Designing a minibinder against an XRE-family transcriptional regulator

The target is an alphaproteobacterial DNA-binding transcriptional regulator of the XRE helix-turn-helix family, and the sequence used may be just one domain of it.

Target sequence: MNEMVTIPKDEYLRLKAIEEDMADLTSAADILSRIKAGTEELIPSAVVDRLLAGDPPLSVWREHRRLSQAELARQSGVNRIQIIDIEAGRKTGSAATLKKLATALQVDMDDLFDDQDQ

The site spans several helices and their loops, mixing hydrophobic and acidic side chains. The starting design, a 94-residue minibinder, met it with helices 2, 3 and 4 and the loop leading into helix 4.

Starting binder sequence: MKKEKVFEILKELLKVKNSKELSEIYLEYVENYIKADDENKVLFGLILILMIKLRDVPKSLVKFIVKLAKKAYKKLSEEDKEFVKEVYEEFKNQ

Predicted starting complex, target first:
């Protein structure tokens, strides 16, 4: 039987912060495992700064790869208008669409998600 | 003291040339940030923000480190944000 408990709000917030820290440590360990398994590309700080500033990830990675929207459309098989709409924030893009774009841009599909919309 | 400690760490970070070694150091400082108590959280947050502004970032870390840096930046006082600017300007001209 699951019991309900009452705890002070500040203790609840502390426990939530610990939970988030544990999740972050798990993510870091997973990334370390992948780094040890393969070659690691280095991304210029200027590119990362654009992501920090909240620029659309698809636009950031496309421009880093020196591709026009038309070139990305050709390489990914995704319609150019879809690419324009995703970069403008008018459209999110299906998982299938983002996977095609990520493959062409040599990134993971997660790199193209804009988590800030959540 | 905070300024001198940050400078020392950044000087050593900027000397690292091997990309795999750089990736491991990034993860070390990410872990330091996550595990830090309240006062050290600010210190390691400043270091994390400055690392990504001054060095290339391993691709596999980009999404994760952007998430953490945004969290760290939101917790900075205006004084600490100005400190980030001062340190960045000093190091980018080396």
């Amino acid at each position: 039987m699951n019991e309900m408990v009452t705890i002070p709000k500040d203790e609840y917030l502390r426990l939530k912060a610990i939970e988030e820290d544990m999740a972050d440590l798990t993510s870091a360990a997973d990334i370390l495992s992948r780094i040890k398994a393969g070659t690691e590309e280095l991304i210029p700080s200027a590119v990362v700064d654009r992501l920090l500033a909240g620029d659309p990830p698809l636009s950031v990675w496309r421009e880093h790869r020196r591709l026009s929207q038309a070139e990305l459309a050709r390489q990914s098989g995704v319609n150019r208008i879809q690419i324009i709409d995703i970069e403008a924030g008018r459209k999110t893009g299906s998982a299938a669409t983002l996977k095609k774009l990520a493959t062409a841009l040599q990134v993971d599909m997660d790199d193209l998600f804009d988590d800030q919309d959540q | 003291m905070k300024k001198e400690k940050v400078f020392e760490i950044l000087k050593e970070l900027l000397k690292v040339k091997n990309s795999k070694e750089l990736s491991e150091i990034y993860l070390e400082y990410v872990e330091n940030y996550i595990k830090a108590d309240d006062e050290n959280k600010v210190l390691f947050g400043l270091i994390l923000i400055l690392m990504i502004k001054l060095r290339d970032v391993p691709k596999s870390l980009v999404k994760f480190i952007v998430k953490l840096a945004k969290k760290a930046y939101k917790k900075l006082s205006e004084e600490d944000k100005e400190f980030v600017k001062e340190v960045y300007e000093e190091f980018k001209n080396q």

All structures here were modeled, and all binding outcomes were predicted from those models rather than measured. Mutations are always in the binder, and each variant was built on and compared with the best design so far, initially the starting one.

Variant 1. Lys20→Asp/Lys70→Asn changed a helix 2 lysine that grazed target Lys36 and a helix 4 lysine that rested on target Leu52. The pair was predicted to be neutral and was not kept. Asp20 found no stable partner and Asn70 only brushed the leucine, suggesting that neither original contact mattered much.

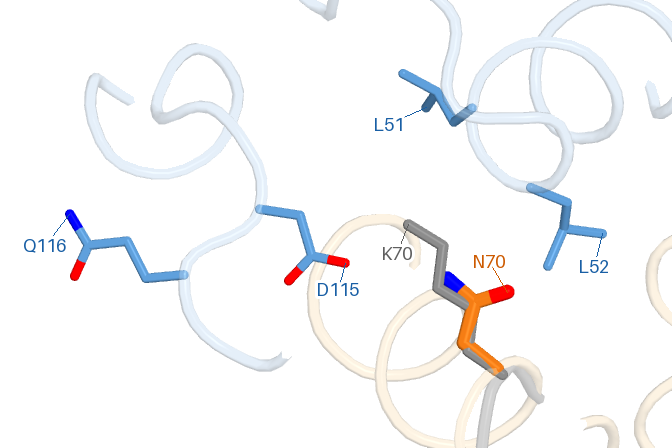
Lys70→Asn near target Leu51 and Leu52, with the old side chain gray, the new one orange and target residues blue. Only one of the repeated predictions is pictured each time, with dashes for its possible hydrogen bonds; the text counts only contacts that most of the models share.

Variant 2. Leu61→His/Lys63→Tyr altered helix 4, where Leu61 touched target Ile31 and Ile35, and Lys63 bonded to target Asp110 and Asp115. The variant was predicted to bind worse. His61 retained only target Ile31, while Tyr63 lay against target Asp110, Asp111 and Phe113 without a salt bridge. A polar ring may suit the isoleucines poorly, though either mutation could be responsible.

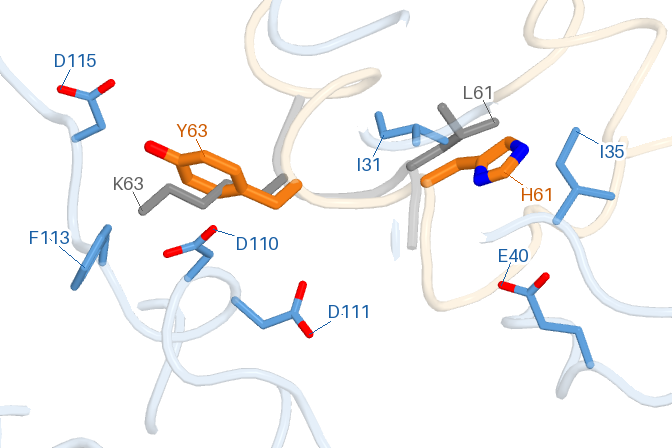
Leu61→His/Lys63→Tyr with target Ile31, Ile35, Asp110, Asp111, Phe113 and Asp115.

Variant 3. Phe64→Asn/Val66→Arg replaced two helix 4 residues: Phe64 covered target Asp24, Ser27, Ala28 and Ile31, and Val66 met target Leu51 and Leu52. The prediction put this variant far behind. Asn64 touched target Ala28 and hydrogen-bonded to the Asp24 backbone. Arg66 gained a salt bridge to target Asp115, but holding a charge against the two leucines was probably costly.

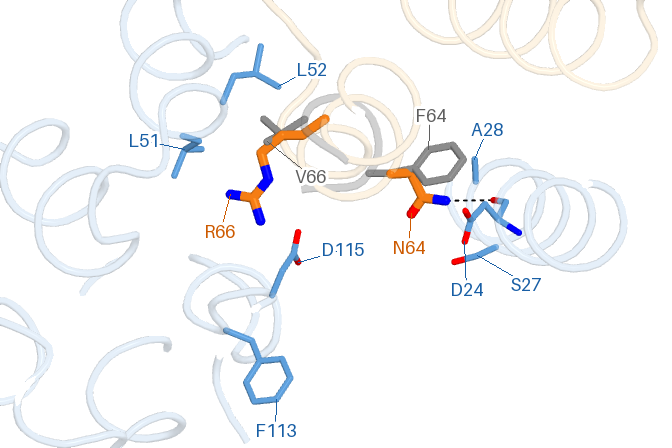
Phe64→Asn/Val66→Arg with target Asp24, Ala28, Leu51, Leu52 and Asp115.

Variant 4. In Glu31→Asp/Lys67→His, the helix 2 glutamate had skimmed target Leu25, and the helix 4 lysine had formed a salt bridge with target Asp24. Predicted binding was about the same, and neither mutation was retained. Asp31 stayed marginal, and His67 hydrogen-bonded to target Asp24, apparently an adequate substitute.

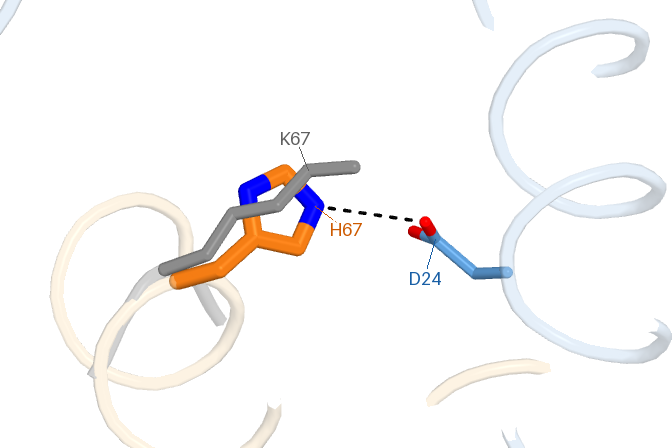
Lys67→His beside target Asp24.

Variant 5. Ile34→Asn/Pro58→Asn replaced a helix 2 residue lying on target Asp21, Asp24 and Leu25, and a loop proline against target Glu40 and Leu42. This was predicted to weaken binding. Asn34 made no lasting contact, and Asn58 shifted to target Ile35. Losing the isoleucine's nonpolar cover, or the proline's rigidity, may explain the decline.

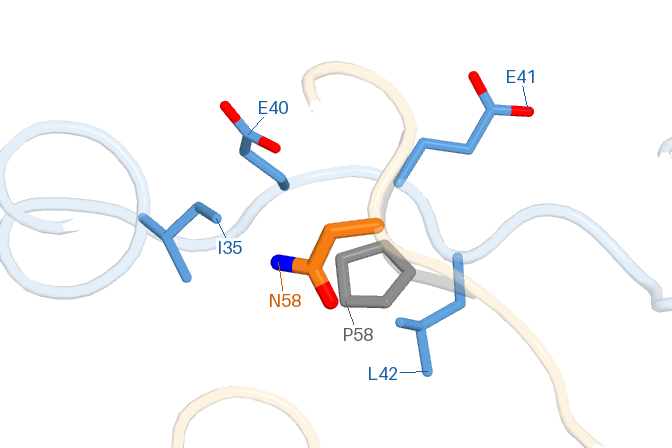
Pro58→Asn with target Ile35, Glu40 and Leu42.

Variant 6. Lys59→Tyr/Val62→Phe changed the start of helix 4. Lys59 lay along target Glu41 and Ile43 and bonded to the target's Glu40, Glu41 and Gln106 backbone; Val62 nestled against target Ile43, Val48 and Trp61. Binding was predicted to diminish sharply. Tyr59 added hydrogen bonds to target Asp108 and Asp111, but Phe62 left Ile43 and Val48 for the target's Leu51 and Asp111. The ring probably did not fit the valine's pocket, and a positive charge near the aspartates was also lost.

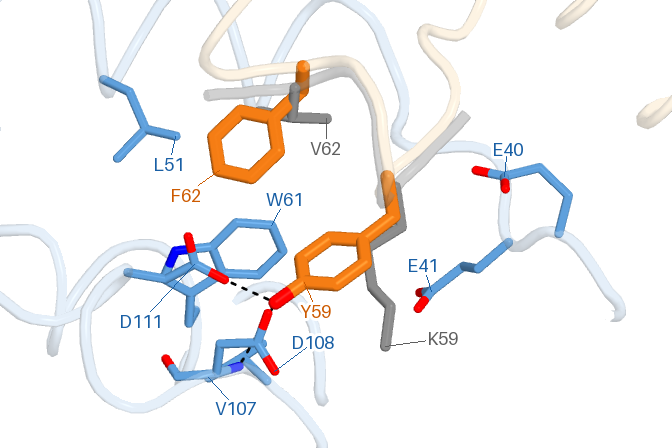
Lys59→Tyr/Val62→Phe with target Glu41, Leu51, Trp61, Asp108 and Asp111.

Variant 7. Glu31→Trp/Phe64→Thr exchanged the glutamate at the edge of target Leu25 and the phenylalanine spanning target Asp24, Ser27, Ala28 and Ile31. The variant came out level in the prediction and was set aside. Trp31 settled onto target Leu25, while Thr64 hardly reached the target. Either the gain offset the loss, or the ring at position 64 was dispensable.

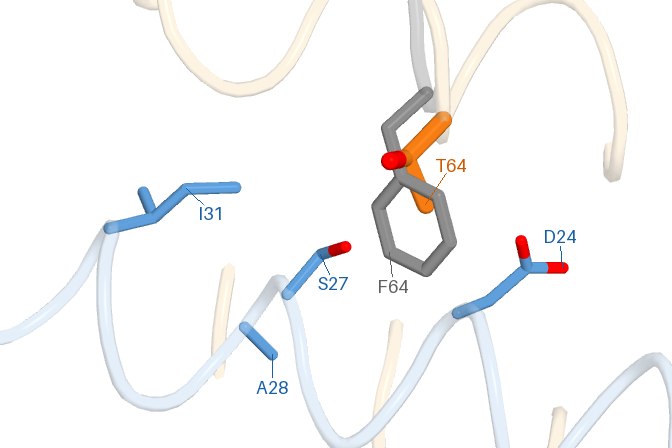
Phe64→Thr with target Asp24, Ser27, Ala28 and Ile31.

Variant 8. Leu61→Phe/Val62→Leu enlarged two neighbors, the first touching target Ile31 and Ile35, the second target Ile43, Val48 and Trp61. The pair was predicted to be strongly deleterious. Both kept their partners and Leu62 added target Leu51, so the contacts alone do not explain the result. Crowding is plausible, especially as position 62 had also grown in variant 6.

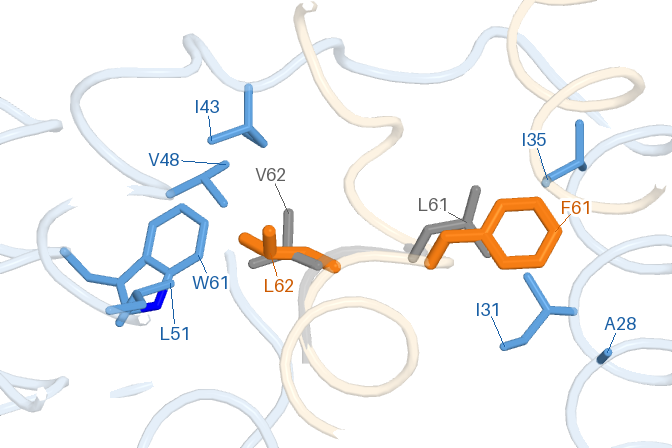
Leu61→Phe/Val62→Leu with target Ile31, Ile35, Ile43, Val48, Leu51 and Trp61.

Variant 9. Ile52→Leu/Ser60→Gly involved a helix 3 residue just reaching target Ser45, Val48 and Leu52, and a helix 4 serine bonded to target Glu40 through both backbone and side chain. Predicted binding was essentially unchanged, so the starting design remained. The new leucine sat closer against target Val48 and Leu52. Gly60 kept the backbone bond, suggesting that the hydroxyl was not essential.

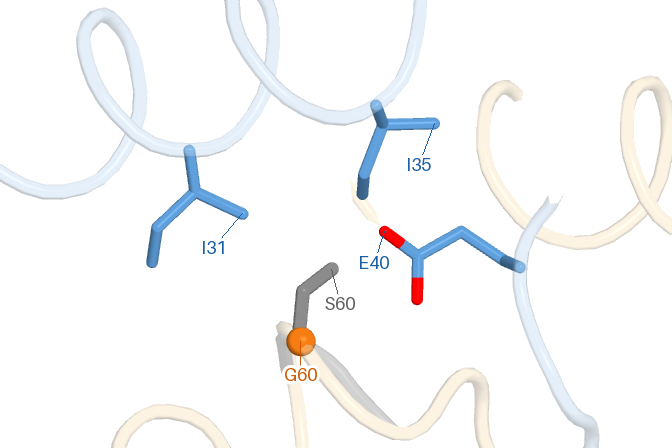
Ser60→Gly with target Ile31, Ile35 and Glu40.

Variant 10. Leu22→Trp/Lys41→Tyr replaced a helix 2 leucine on target Leu42 and a helix 3 lysine paired with target Asp21. This variant came out behind in the prediction. Neither aromatic residue held a contact. The leucine's contact had also vanished in neutral variants 1 and 4, so the lost salt bridge or the added bulk seems the likelier cause.

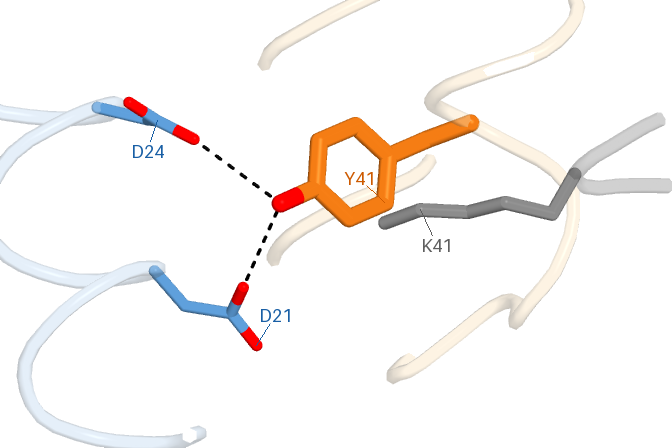
Lys41→Tyr near target Asp21 and Asp24.

Variant 11. Asp56→His/Lys59→Trp changed a loop aspartate against target Leu42 and Ile43, and the lysine running along target Glu41 and Ile43. The variant was predicted to bind much worse. His56 disengaged. Trp59 reached target Leu51, Trp61 and Asp111 but lost the backbone bonds to target Glu40 and Gln106. As in variant 6, an uncharged ring may have suited this acidic neighborhood poorly.

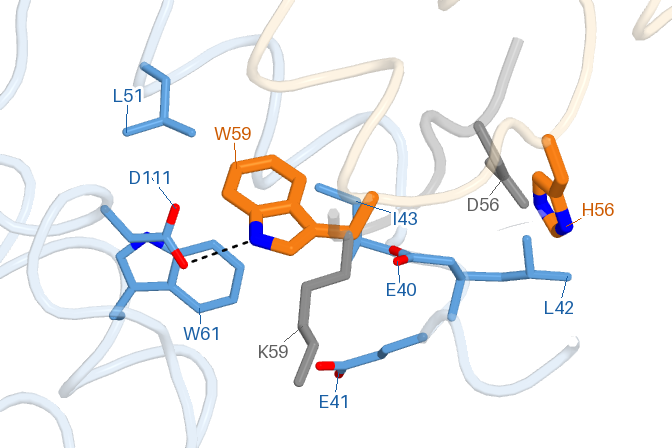
Asp56→His/Lys59→Trp with target Leu42, Ile43, Leu51, Trp61 and Asp111.

Variant 12. Lys59→Arg/Phe64→Leu again changed the lysine beside target Glu41 and Ile43, together with the phenylalanine over target Asp24, Ser27, Ala28 and Ile31. The pair was predicted to strengthen binding, and this became the best design so far. Arg59 formed salt bridges with target Glu41, Asp108 and Asp111 and lay against target Trp61 and Val107. Leu64 kept most of the ring's contacts. Arginine's long reach and broad charged tip offer a likely explanation, although the mutations were not tested separately.

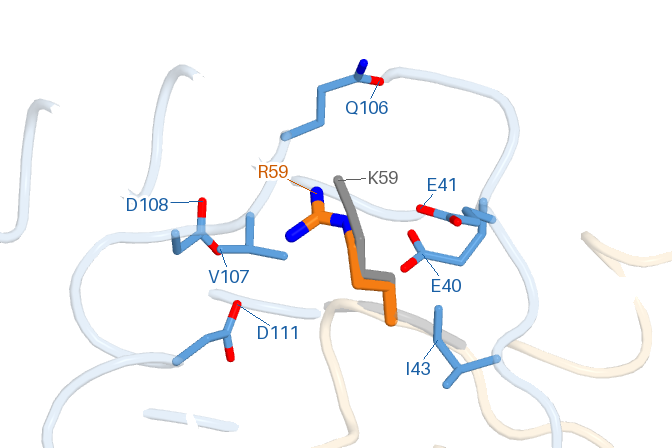
Lys59→Arg with target Glu41, Ile43, Val107, Asp108 and Asp111.

Variant 13. Val62→Trp/Lys67→Arg altered the valine, now against target Ile43 and Trp61, and the lysine paired with target Asp24. A large weakening of binding was predicted. Arg67 preserved the salt bridge, whereas Trp62 left target Ile43 for Leu51 and Asp111, much as phenylalanine had. Excess bulk at position 62 was the probable cause.

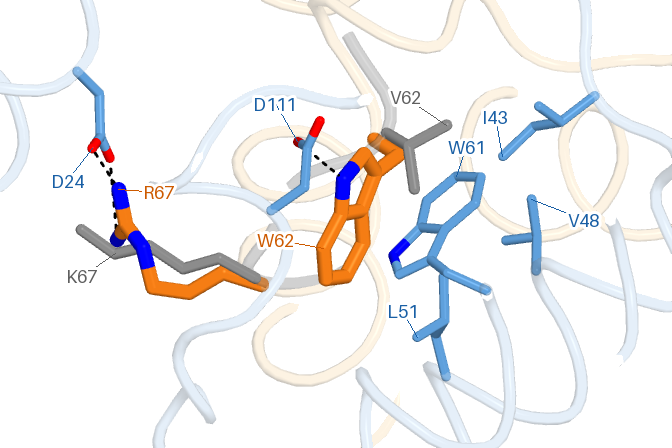
Val62→Trp/Lys67→Arg with target Asp24, Ile43, Leu51, Trp61 and Asp111.

Variant 14. Arg59→Glu/Lys63→Glu reversed two charges. Arg59 had paired with target Glu41, Asp108 and Asp111, while Lys63 touched target Asp110 and bonded to the Phe113 backbone. This was predicted to diminish binding. Glu59 sat close to target Glu40, Asp108 and Asp111, and Glu63 against target Asp110, so repulsion probably replaced attraction.

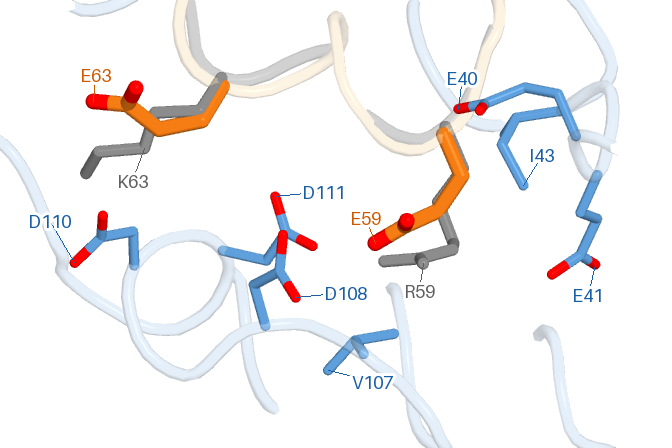
Arg59→Glu/Lys63→Glu with target Glu40, Glu41, Asp108, Asp110 and Asp111.

Variant 15. Leu64→Ser/Leu68→Tyr changed two helix 4 leucines, one on target Asp24, Ala28 and Ile31, the other only grazing Asp24. The prediction placed the variant behind. Tyr68 hydrogen-bonded to target Asp21, but Ser64 scarcely met the target, and binder Leu61 lost target Ile31. Reduced nonpolar cover may have mattered, perhaps because there was no Trp31 to compensate as in variant 7.

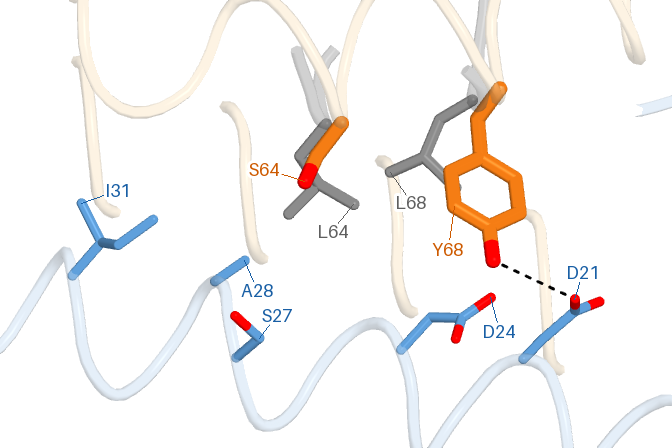
Leu64→Ser/Leu68→Tyr with target Asp21, Asp24, Ala28 and Ile31.

Variant 16. Ser23→Leu/Arg59→Thr replaced a helix 2 serine on target Ile35 and the arginine bridging target Glu41, Asp108 and Asp111. The combination was predicted to be deleterious. Leu23 still touched target Ile35. Thr59 bonded to the target's Glu40 and Glu41 backbone but made no salt bridges, again suggesting that position 59 benefited from length and positive charge.

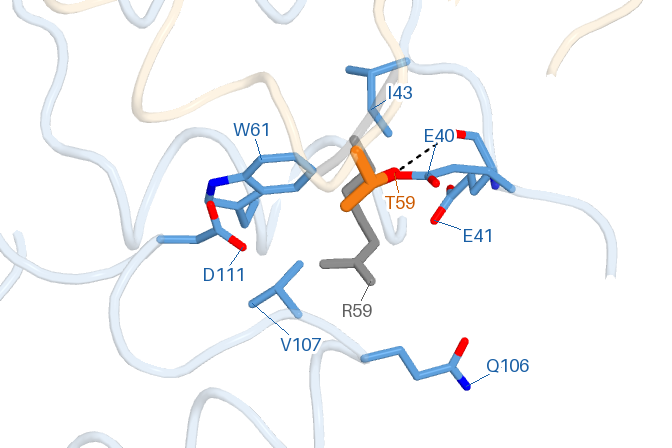
Arg59→Thr with target Glu40, Glu41, Ile43 and Asp111.

Variant 17. Leu14→Met/Pro58→Arg changed a helix 1 residue with no stable target contact and the loop proline against target Glu40 and Leu42. The pair was predicted to boost binding and was carried forward. Met14 stayed off the interface, while Arg58 lay against target Ile35 and Glu40 and hydrogen-bonded to the backbone of target Ile35 and Gly38. These bonds at the end of a target helix, which Asn58 had not made, probably helped, though an indirect effect of Met14 cannot be excluded.

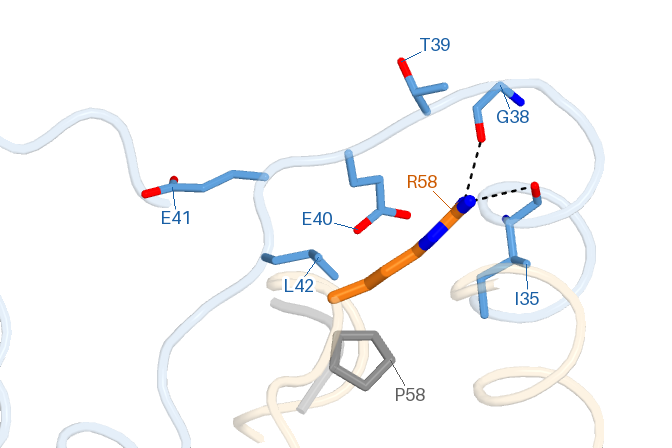
Pro58→Arg with target Ile35, Gly38 and Glu40.

Variant 18. Ser23→Gly/Lys63→Ala trimmed the serine on target Ile35 and the lysine now bonded to target Asp115 and the Phe113 backbone. The predicted effect was neutral, and neither mutation was adopted. Gly23 nearly lost contact, and Ala63 rested on target Asp110 and Asp111. Lys63's charge thus seemed dispensable, pointing away from its lost salt bridge as the explanation for variant 2.

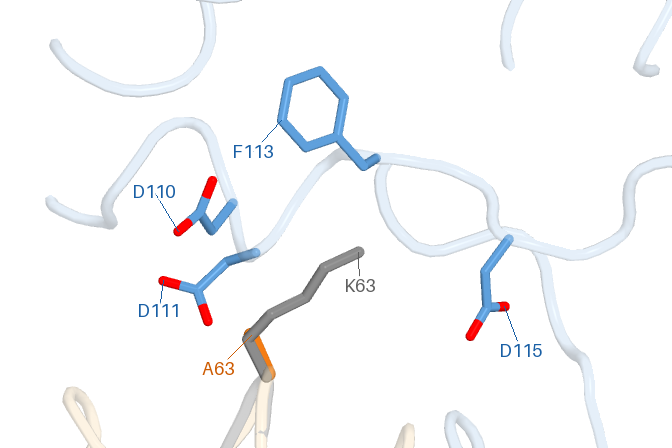
Lys63→Ala with target Asp110, Asp111, Phe113 and Asp115.

Variant 19. Leu27→Val/Ile34→Arg altered helix 2, where Leu27 covered target Ala28, Ile31 and Leu32, and Ile34 lay on target Asp21, Asp24 and Leu25. The variant was predicted to bind worse. Val27 no longer reached target Ile31, and Arg34 gained a salt bridge to target Asp21 but left Asp24. The new charge pair apparently could not make up for poorer nonpolar packing.

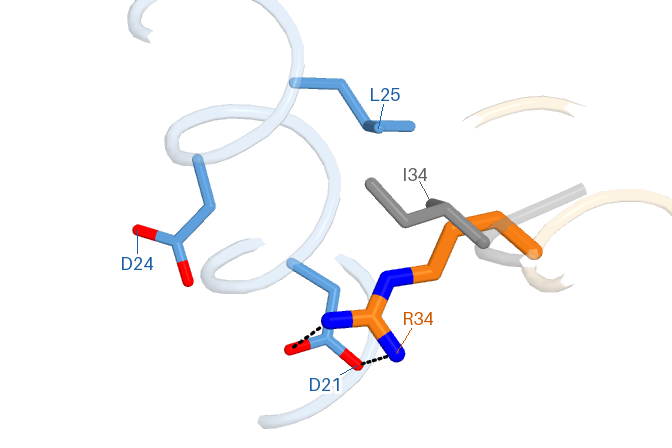
Ile34→Arg with target Asp21, Asp24 and Leu25.

The best design overall was variant 17, carrying Leu14→Met/Pro58→Arg/Lys59→Arg/Phe64→Leu. It was predicted to bind better than the starting design, and its interface was modeled with confidence.

Final binder sequence: MKKEKVFEILKELMKVKNSKELSEIYLEYVENYIKADDENKVLFGLILILMIKLRDVRRSLVKLIVKLAKKAYKKLSEEDKEFVKEVYEEFKNQ

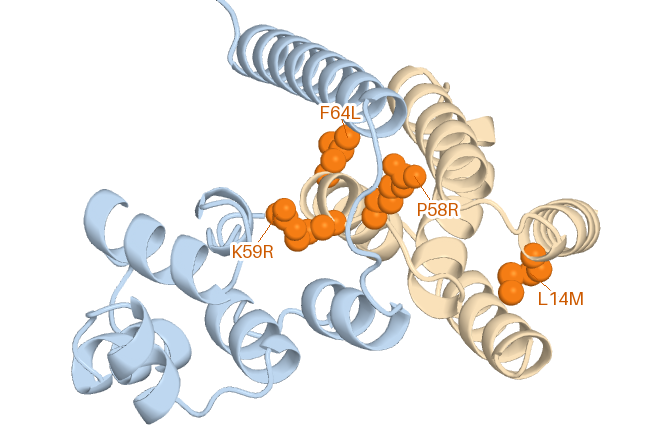
The final complex, with the target pale blue, the binder pale orange and side chains that differ from the start as orange spheres.

Because mutations came in pairs, the preferences of single positions remain inferences. The predictions favor a binder whose loop and helix 4 carry the interface, with backbone bonds from binder positions 57, 59 and 60 to target Ile43, Glu41 and Glu40. They favor arginine at 58, reaching the target backbone at Ile35 and Gly38, and arginine at 59, reaching target Asp108 and Asp111. Around these, they favor modest hydrophobic side chains: valine at 62 against target Ile43 and Val48, valine at 66 against target Leu51, leucines at 27, 61 and 64 around target Ile31, and isoleucine at 34 on target Leu25. Binder positions 20, 31, 52 and 70 appeared more forgiving, as did the side chain at 60.

Above all, the predictions argue against enlarging binder position 62, since every variant that did so fell far behind. They also disfavor aromatic, acidic or short side chains at 59, rings at 61, and trading nonpolar packing at 34 or 66 for polar groups, even when a new salt bridge results.